# Reading an antibody interface with pyrimidine/purine nucleoside phosphorylase

The surface this antibody Fv covers is built mostly of β-strands, with neighbouring loops, and mixes aromatic rings and small alanines with polar and charged side chains. It belongs to a pyrimidine/purine nucleoside phosphorylase from Bacteroidota.

Target sequence: MSTTNNESPVAHNSYFDGTVQSLALATDKGKATVGVMKPGKYTFGTAAPEEMIVVAGELNVKLPGEDWAVYYAHQPFSIAANQSFDVSCDNDVAYICYYG

Starting design: VH: EVQLVQSGAEVKKPGSSVKVSCKASGGIFKDSIFSWVRQAPGQGLEWMGAIILIYDLANYAQKFQGRVTITADESTSTAYMELSSLRSEDTAVYYCARLFKSNPESEYWGQGTLVTVSS VL: NFMLTQPHSVSESPGKTVTISCTRSSGSIEVDFVQWYQQRPGSAPTTVIYEDSKRPSGVPDRFSGSIDSSSNSASLTISGLKTEDEADYYCQSYDNSNKDNIFGGGTKLTVL

Here is the predicted structure of the unmutated complex.
Amino acid sequence: MSTTNNESPVAHNSYFDGTVQSLALATDKGKATVGVMKPGKYTFGTAAPEEMIVVAGELNVKLPGEDWAVYYAHQPFSIAANQSFDVSCDNDVAYICYYG
Amino acid sequence: EVQLVQSGAEVKKPGSSVKVSCKASGGIFKDSIFSWVRQAPGQGLEWMGAIILIYDLANYAQKFQGRVTITADESTSTAYMELSSLRSEDTAVYYCARLFKSNPESEYWGQGTLVTVSS
Amino acid sequence: NFMLTQPHSVSESPGKTVTISCTRSSGSIEVDFVQWYQQRPGSAPTTVIYEDSKRPSGVPDRFSGSIDSSSNSASLTISGLKTEDEADYYCQSYDNSNKDNIFGGGTKLTVL
């Protein structure tokens, strides 16, 4: 897939001018990313189903058709494909996101 | 600012393959979801598949499974769709579309590439 | 796989309101969001509605989308019709079972 020169063994993604960043990994459950969000508000879209688990911190999440809710460490949420969702946090948040 | 420019029209024989390119400018390339949609003359839109770059994940419509391959090359900011074992019913305009995972409200489309399959 | 069925054509006068239906053949229309695309002759499609009823930036508010669960259908409503609205319109939804995006057959809107 990737053809970049001197490719890092761990792929890195950066969003929102660097305030959200993630690292890719393979897991028993499939492909995933582990990421960090700085305080802010963010909107993400999907093209495949995703499951997101807060690892550290508290994340406010607005899923389609639902009101804002707070997710704490170890709490998961899921998003279907072809949707968007909003998140916000007042402090740093770490998360893992599974795709597929 | 975001633009998608596709490769030119092609005439192909049955049984051959075609590889259509989609050169992207603007936005962060790795944040992209590239979809490929085709439209036969006088017909509607038909989804072929997509590649989600940040996950290195490609999904294909069942109709095209085994015949279509969707790839991307970050060094040239170009997405590709290759369709093999061409038949006359594959004659269509092929569109690439681009969506950003971190900005899902806007979807951008290439100008389309006519592929004609004839003997 | 489900199908999305649209009328082949609709027509209406400038300034009036038209509604284009999109009926889902199996499974609930509520399960997967519906998008609507506009395609003018000779052009690529553009999104006018996503997530059932949201408008991308730059799409006028006279375009609206809605869901009717009782008829298992989505609708695109265009009020205050303008001649530039003359186009083909497609609904689209995701089929999670097959990881496939399904388009409706398209509706040609004529503005007389």

However plausible they look, all structures and binding effects here are computed, not measured. Numbering runs sequentially along each chain, not by an antibody scheme, and binder residues are marked heavy or light. Each round is compared with the working design, the best variant so far, beginning with the starting design.

## Round 1: heavy S102N

Heavy S102N is a far poorer predicted binder. The serine, in CDR-H3, rests against target Tyr15 and Phe16, whereas the asparagine variant cannot be placed reliably on the target. The space beside those rings may be too tight for an amide.

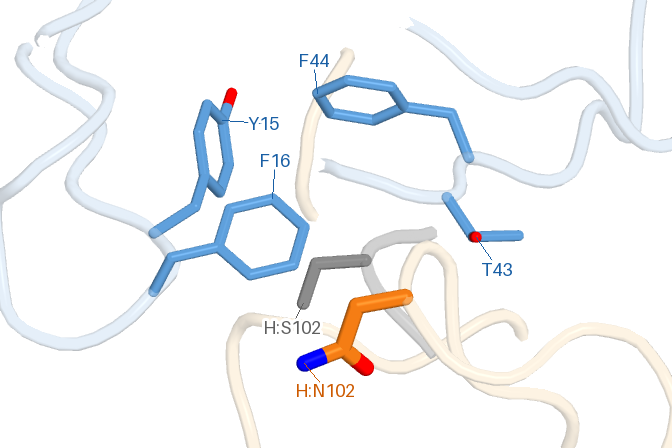
Heavy S102N near target Tyr15 and Phe16, with the old side chain gray, the new one orange and target residues blue. Here and below, any dashes link polar atoms that lie close in one sampled model; the description keeps to bonds found in a majority of the models.

## Round 2: heavy N103L

Heavy N103L leaves predicted binding about the same and is not kept. Neither asparagine nor leucine holds a lasting contact with the target, so even within CDR-H3 a change of polarity can matter little.

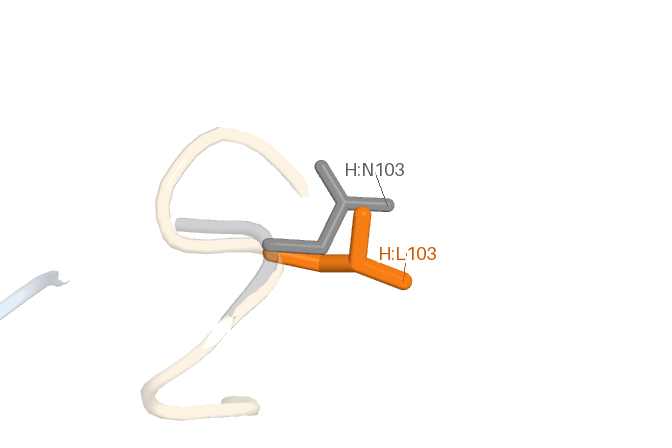
Heavy N103L, with no target residue near enough to draw.

## Round 3: heavy P104Q

The predicted effect of heavy P104Q is strongly negative. This CDR-H3 proline lies against target Thr43, Phe44, Gly45 and Ser84, and glutamine yields no dependable bound structure. The compact ring probably both fits the strand surface and stiffens the loop.

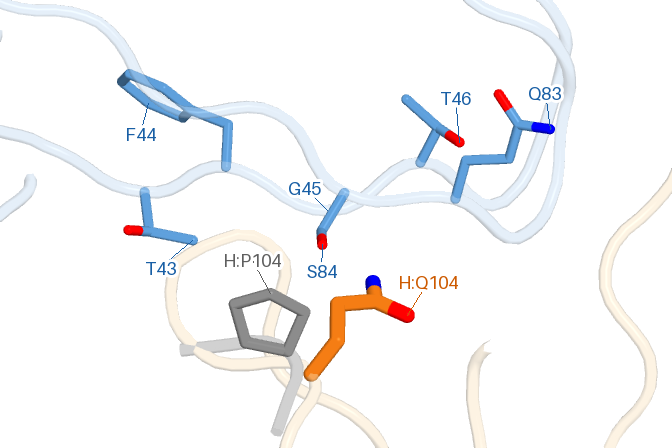
Heavy P104Q beside target Thr43, Phe44, Gly45 and Ser84.

## Round 4: light Y50Q/Y94D

With light Y50Q/Y94D, the antibody is predicted to bind more weakly. In the framework, light Tyr50 grazes target Ser84, while glutamine makes no stable contact. In CDR-L3, light Tyr94 leans on target Ala81, while aspartate instead touches and hydrogen-bonds to target Asn82. The new bond may not repay the lost aromatic packing, though the two substitutions cannot be judged separately.

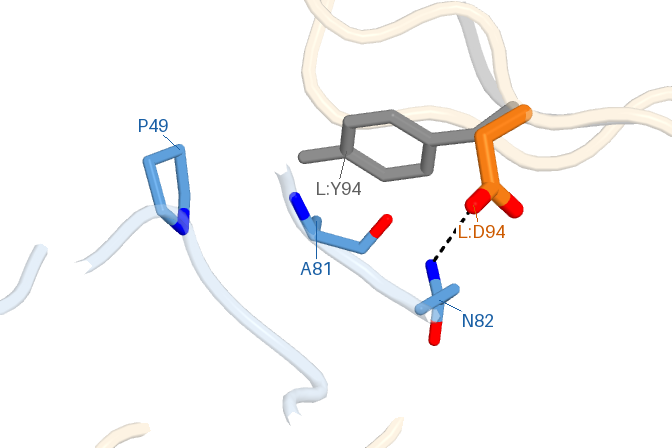
Light Y94D near target Pro49, Ala81 and Asn82.

## Round 5: heavy K101Q / light N101Q

Heavy K101Q / light N101Q makes a much poorer predicted binder, with no trustworthy placement. Heavy Lys101, in CDR-H3, hydrogen-bonds to the backbone of target Gly45 and forms a salt bridge with target Glu50. Light Asn101, in CDR-L3, hydrogen-bonds to target Asn82. Losing the positive charge is a plausible cause, but the longer light-chain amide could also contribute.

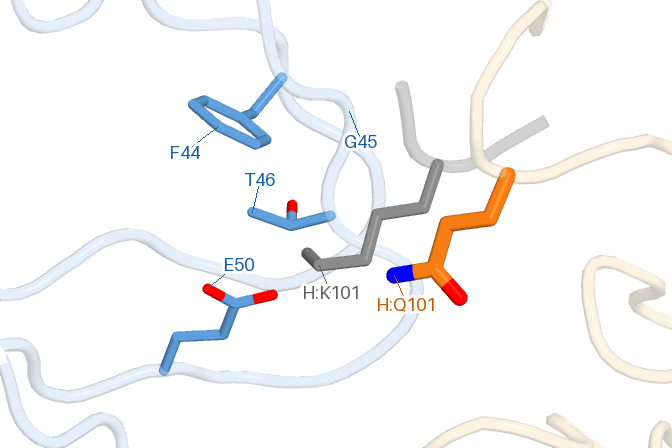
Heavy K101Q beside target Phe44, Gly45 and Glu50.

## Round 6: heavy S102F / light N101T

For heavy S102F / light N101T, the predicted effect is large and negative, and the binding mode becomes uncertain. Phenylalanine may crowd target Tyr15 and Phe16 where serine fits, consistent with round 1. Threonine may also fail to reproduce the hydrogen bond to target Asn82.

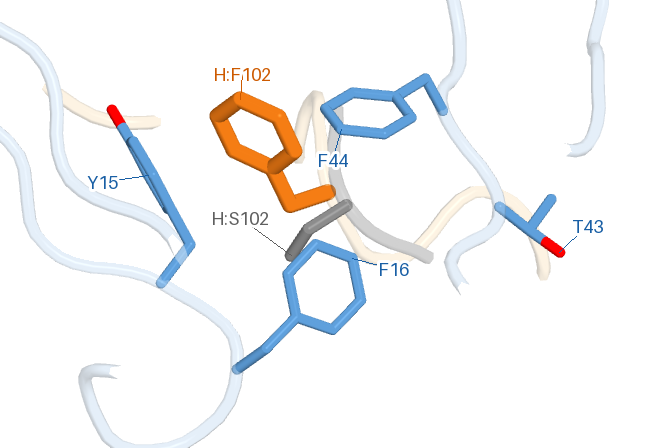
Heavy S102F near target Tyr15 and Phe16.

## Round 7: heavy I28D

Heavy I28D is predicted to be roughly neutral and is set aside. Isoleucine and aspartate alike only brush target Ser14, which suggests that this CDR-H1 position is too peripheral for the added charge to matter.

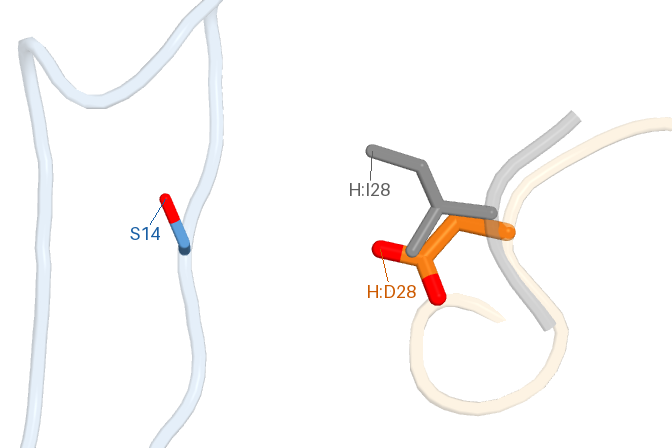
Heavy I28D beside target Ser14.

## Round 8: heavy D56I

Predicted binding hardly moves with heavy D56I, so the working design stands. The CDR-H2 aspartate makes a salt bridge and a backbone hydrogen bond with target Lys31, whereas isoleucine merely skims target Ala11 and Lys31. Charge pairs compete with water, which may explain why this one seems dispensable.

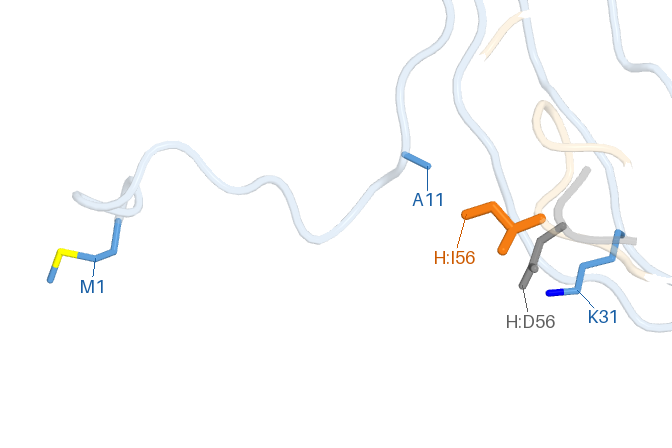
Heavy D56I near target Ala11 and Lys31.

## Round 9: heavy N59Q

Heavy N59Q is an equivalent predicted binder and is not adopted. The CDR-H2 asparagine scarcely reaches target Ala48, while the longer glutamine lies against target Tyr99 and hydrogen-bonds to it. The contacts do not explain why this brings no gain.

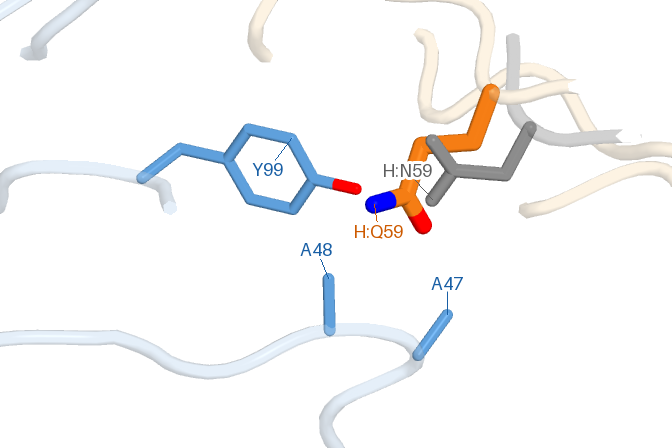
Heavy N59Q near target Ala47, Ala48 and Tyr99.

## Round 10: light E51Y

Light E51Y is predicted to bind far more weakly. The CDR-L2 glutamate sits against target Gln83 and Ser84, hydrogen-bonding to the serine's backbone and side chain. With tyrosine, no convincing complex emerges, probably because a bulky phenol cannot reproduce the carboxylate's bonding geometry.

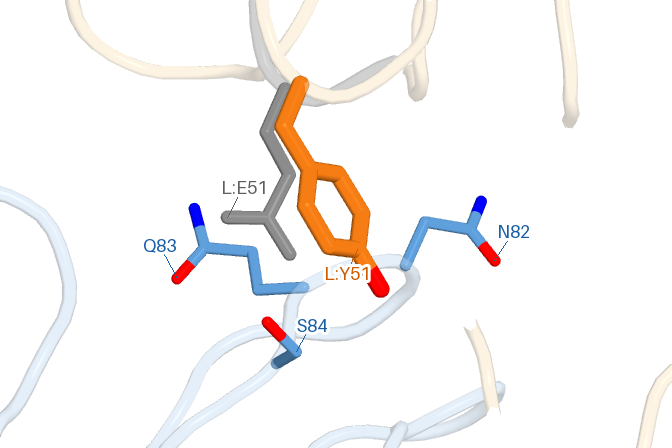
Light E51Y beside target Asn82, Gln83 and Ser84.

## Round 11: heavy I33L

Heavy I33L has a strongly negative predicted effect. The CDR-H1 isoleucine nestles against target Ala47, and the leucine variant has no reliable binding mode. These side chains are the same size but branch at different carbons, so shape appears to matter beyond hydrophobicity.

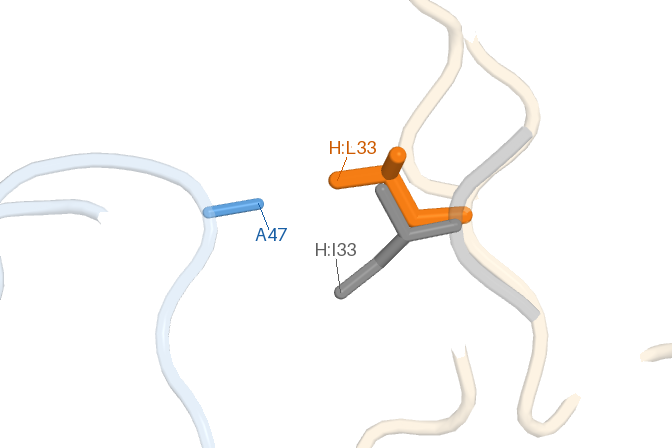
Heavy I33L beside target Ala47.

## Round 12: heavy D56N

With heavy D56N, predicted binding is essentially unchanged, and aspartate stays. Asparagine keeps the backbone hydrogen bond to target Lys31 but gives up the salt bridge, again suggesting that the charge contributes little.

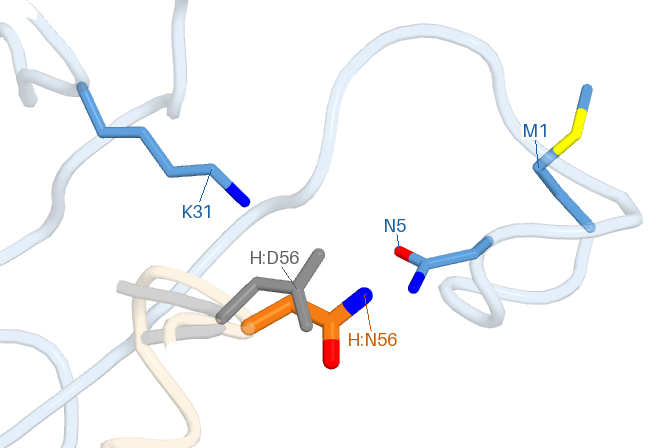
Heavy D56N near target Met1, Asn5 and Lys31.

## Round 13: heavy D56E

Heavy D56E is predicted to bind about as well as the working design, which is still the starting sequence. Glutamate retains the charge but makes only glancing contact with target Lys31, without the salt bridge or backbone hydrogen bond. This position seems broadly tolerant.

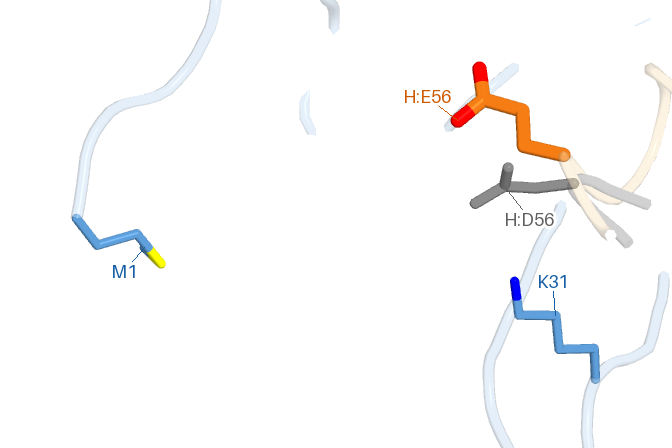
Heavy D56E near target Met1 and Lys31.

## Round 14: heavy I54A

Heavy I54A is predicted to bind far more tightly and becomes the working design. Isoleucine in this part of CDR-H2 presses against target Asn13 and Tyr15, whereas the alanine variant forms a backbone hydrogen bond with that asparagine. The smaller side chain plausibly lets the loop settle closer to the strand. Heavy Asp56 loses its backbone hydrogen bond to target Lys31, a contact that already looks expendable.

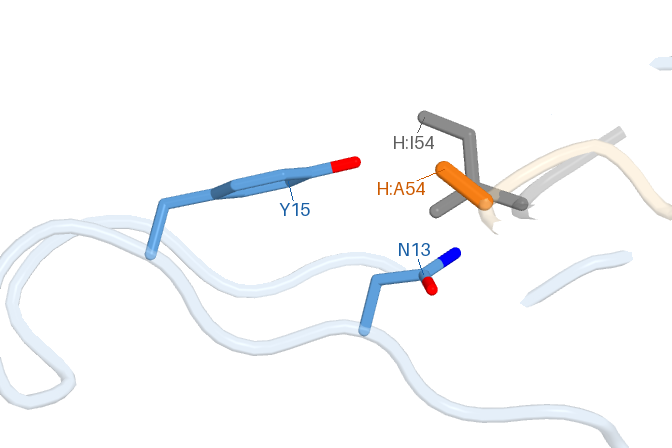
Heavy I54A beside target Asn13 and Tyr15.

## Round 15: light K99G

Adding light K99G gives a poorer predicted binder, so lysine stays. In the working design this CDR-L3 residue lightly touches target Pro49 and Gly100, while glycine has no persistent contact.

Elsewhere, heavy Asp56 gains a salt bridge and backbone hydrogen bond with target Lys31, and heavy Lys101 meets target Phe44. Target Tyr99, however, loses its backbone hydrogen bond with heavy Tyr55 and its packing with heavy Leu57. A more flexible CDR-L3 may let the whole interface shift unfavorably.

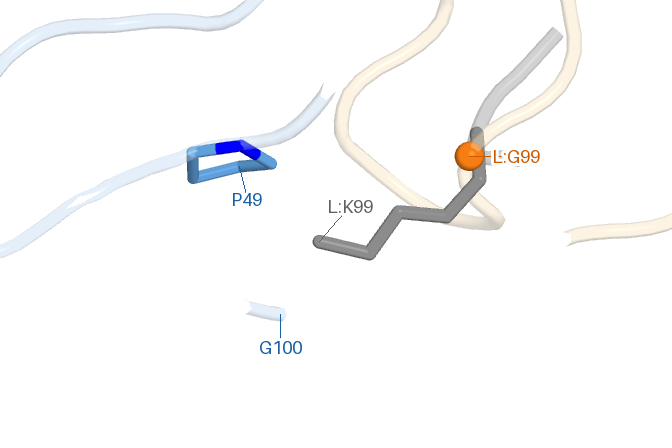
Light K99G near target Pro49 and Gly100.

## Round 16: heavy Y55V

The predicted effect of heavy Y55V is positive, and it joins heavy I54A in the working design. The CDR-H2 tyrosine contacts target Thr33, Glu50 and Tyr99, with a hydrogen bond to the glutamate and a backbone hydrogen bond to the target tyrosine. Valine instead rests on target Ala32 and Tyr99.

Around it, heavy Ile52 now reaches target Tyr99, heavy Leu57 lies against target Lys31, and heavy Asp56 recovers its backbone hydrogen bond to that lysine. A better fit across the loop seems to outweigh the lost hydrogen bonds, including that from heavy Lys30 to the backbone of target His12.

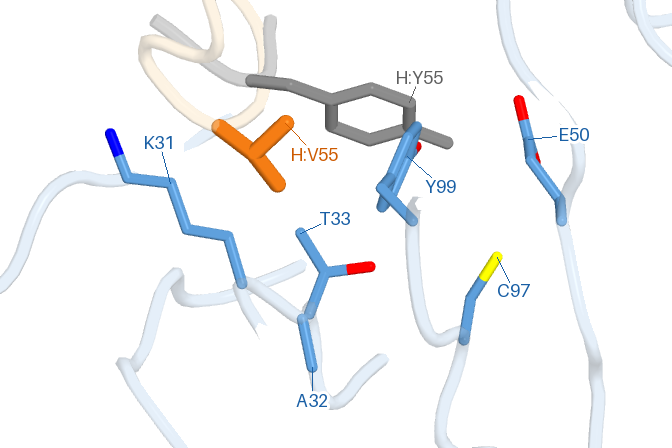
Heavy Y55V among target Lys31, Ala32, Thr33, Glu50 and Tyr99.

## Round 17: heavy K30R / light F33G

Heavy K30R / light F33G is a better predicted binder, and both substitutions are carried forward. In CDR-H1, arginine hydrogen-bonds to target Asn13 just as lysine does. In CDR-L1, glycine gives up phenylalanine's packing against target Pro64 and Gln83, keeping only a faint touch on the latter.

Meanwhile, heavy Ile52 gains contact with target Ala48, heavy Val55 meets target Lys31, and light Lys54 hydrogen-bonds to target Ser84. Removing the ring may let the antibody reseat, but neither substitution can be credited alone.

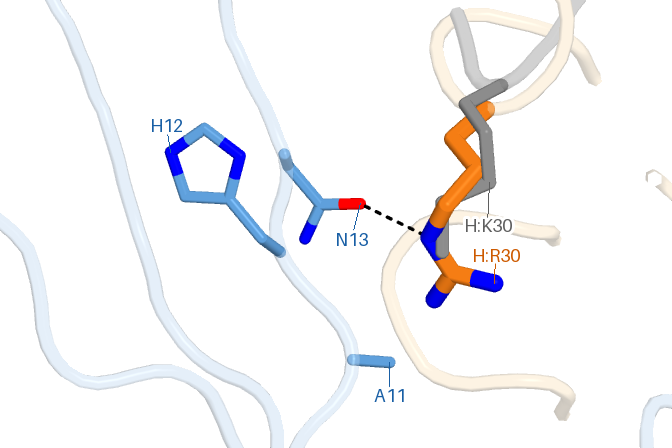
Heavy K30R near target Ala11, His12 and Asn13.

## Round 18: heavy A54S/N59F

Heavy A54S/N59F makes little difference to predicted binding and is not retained. Within CDR-H2, serine preserves the backbone hydrogen bond to target Asn13, and phenylalanine covers target Ala47 and Ala48, where asparagine only grazes the latter.

Heavy Arg30 gains a hydrogen bond to the backbone of target His12, and heavy Ile51 and Val55 meet target Thr3 and Thr33, respectively. In exchange, heavy Ile52 leaves target Ala48, and light Lys99 loses its hydrogen bond to the backbone of target Gly100. The gains and losses may simply cancel.

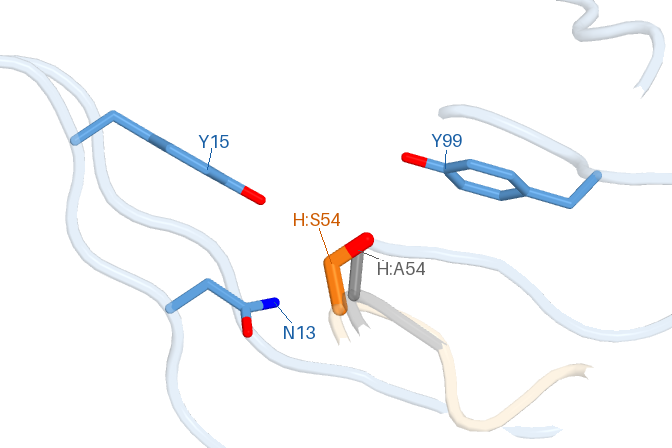
Heavy A54S near target Asn13, Tyr15 and Tyr99.

## The resulting design

The best design overall carries heavy K30R/I54A/Y55V and light F33G. It is predicted to bind far more tightly than the start, through a confidently modelled interface.

Final design: VH: EVQLVQSGAEVKKPGSSVKVSCKASGGIFRDSIFSWVRQAPGQGLEWMGAIILAVDLANYAQKFQGRVTITADESTSTAYMELSSLRSEDTAVYYCARLFKSNPESEYWGQGTLVTVSS VL: NFMLTQPHSVSESPGKTVTISCTRSSGSIEVDGVQWYQQRPGSAPTTVIYEDSKRPSGVPDRFSGSIDSSSNSASLTISGLKTEDEADYYCQSYDNSNKDNIFGGGTKLTVL

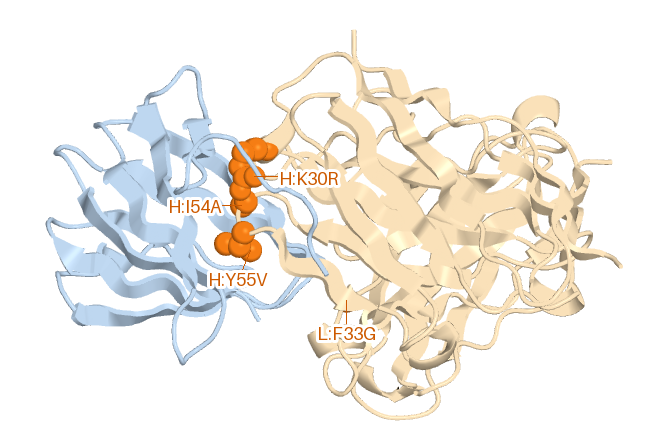
The whole final complex, with the target pale blue, the binder pale orange and side chains that differ from the start as orange spheres.

## What this target wants from a binder

The predictions favor a closely fitted CDR-H3, with small heavy Ser102 against target Tyr15 and Phe16, and rigid heavy Pro104 on the target strand from Thr43 to Gly45. They also favor β-branched heavy Ile33 on target Ala47 and the carboxylate of light Glu51 at target Ser84. Every replacement tried at these sites is predicted to be very costly.

Positively charged heavy Lys101 at target Glu50, aromatic light Tyr94 at target Ala81 and polar light Asn101 at target Asn82 look worth preserving, although that evidence comes from paired substitutions. Lysine is also preferred over glycine at light position 99.

In CDR-H2, the predictions favor less bulk: alanine at heavy position 54 beside target Asn13, and valine at heavy position 55 against target Lys31, Ala32 and Tyr99. Heavy Arg30 and light Gly33 are favored as a pair, while heavy positions 28, 56, 59 and 103 accept the changes tried without predicted benefit. On this evidence, avoid enlarging the snugly fitted residues, and do not assume that an added contact means tighter predicted binding.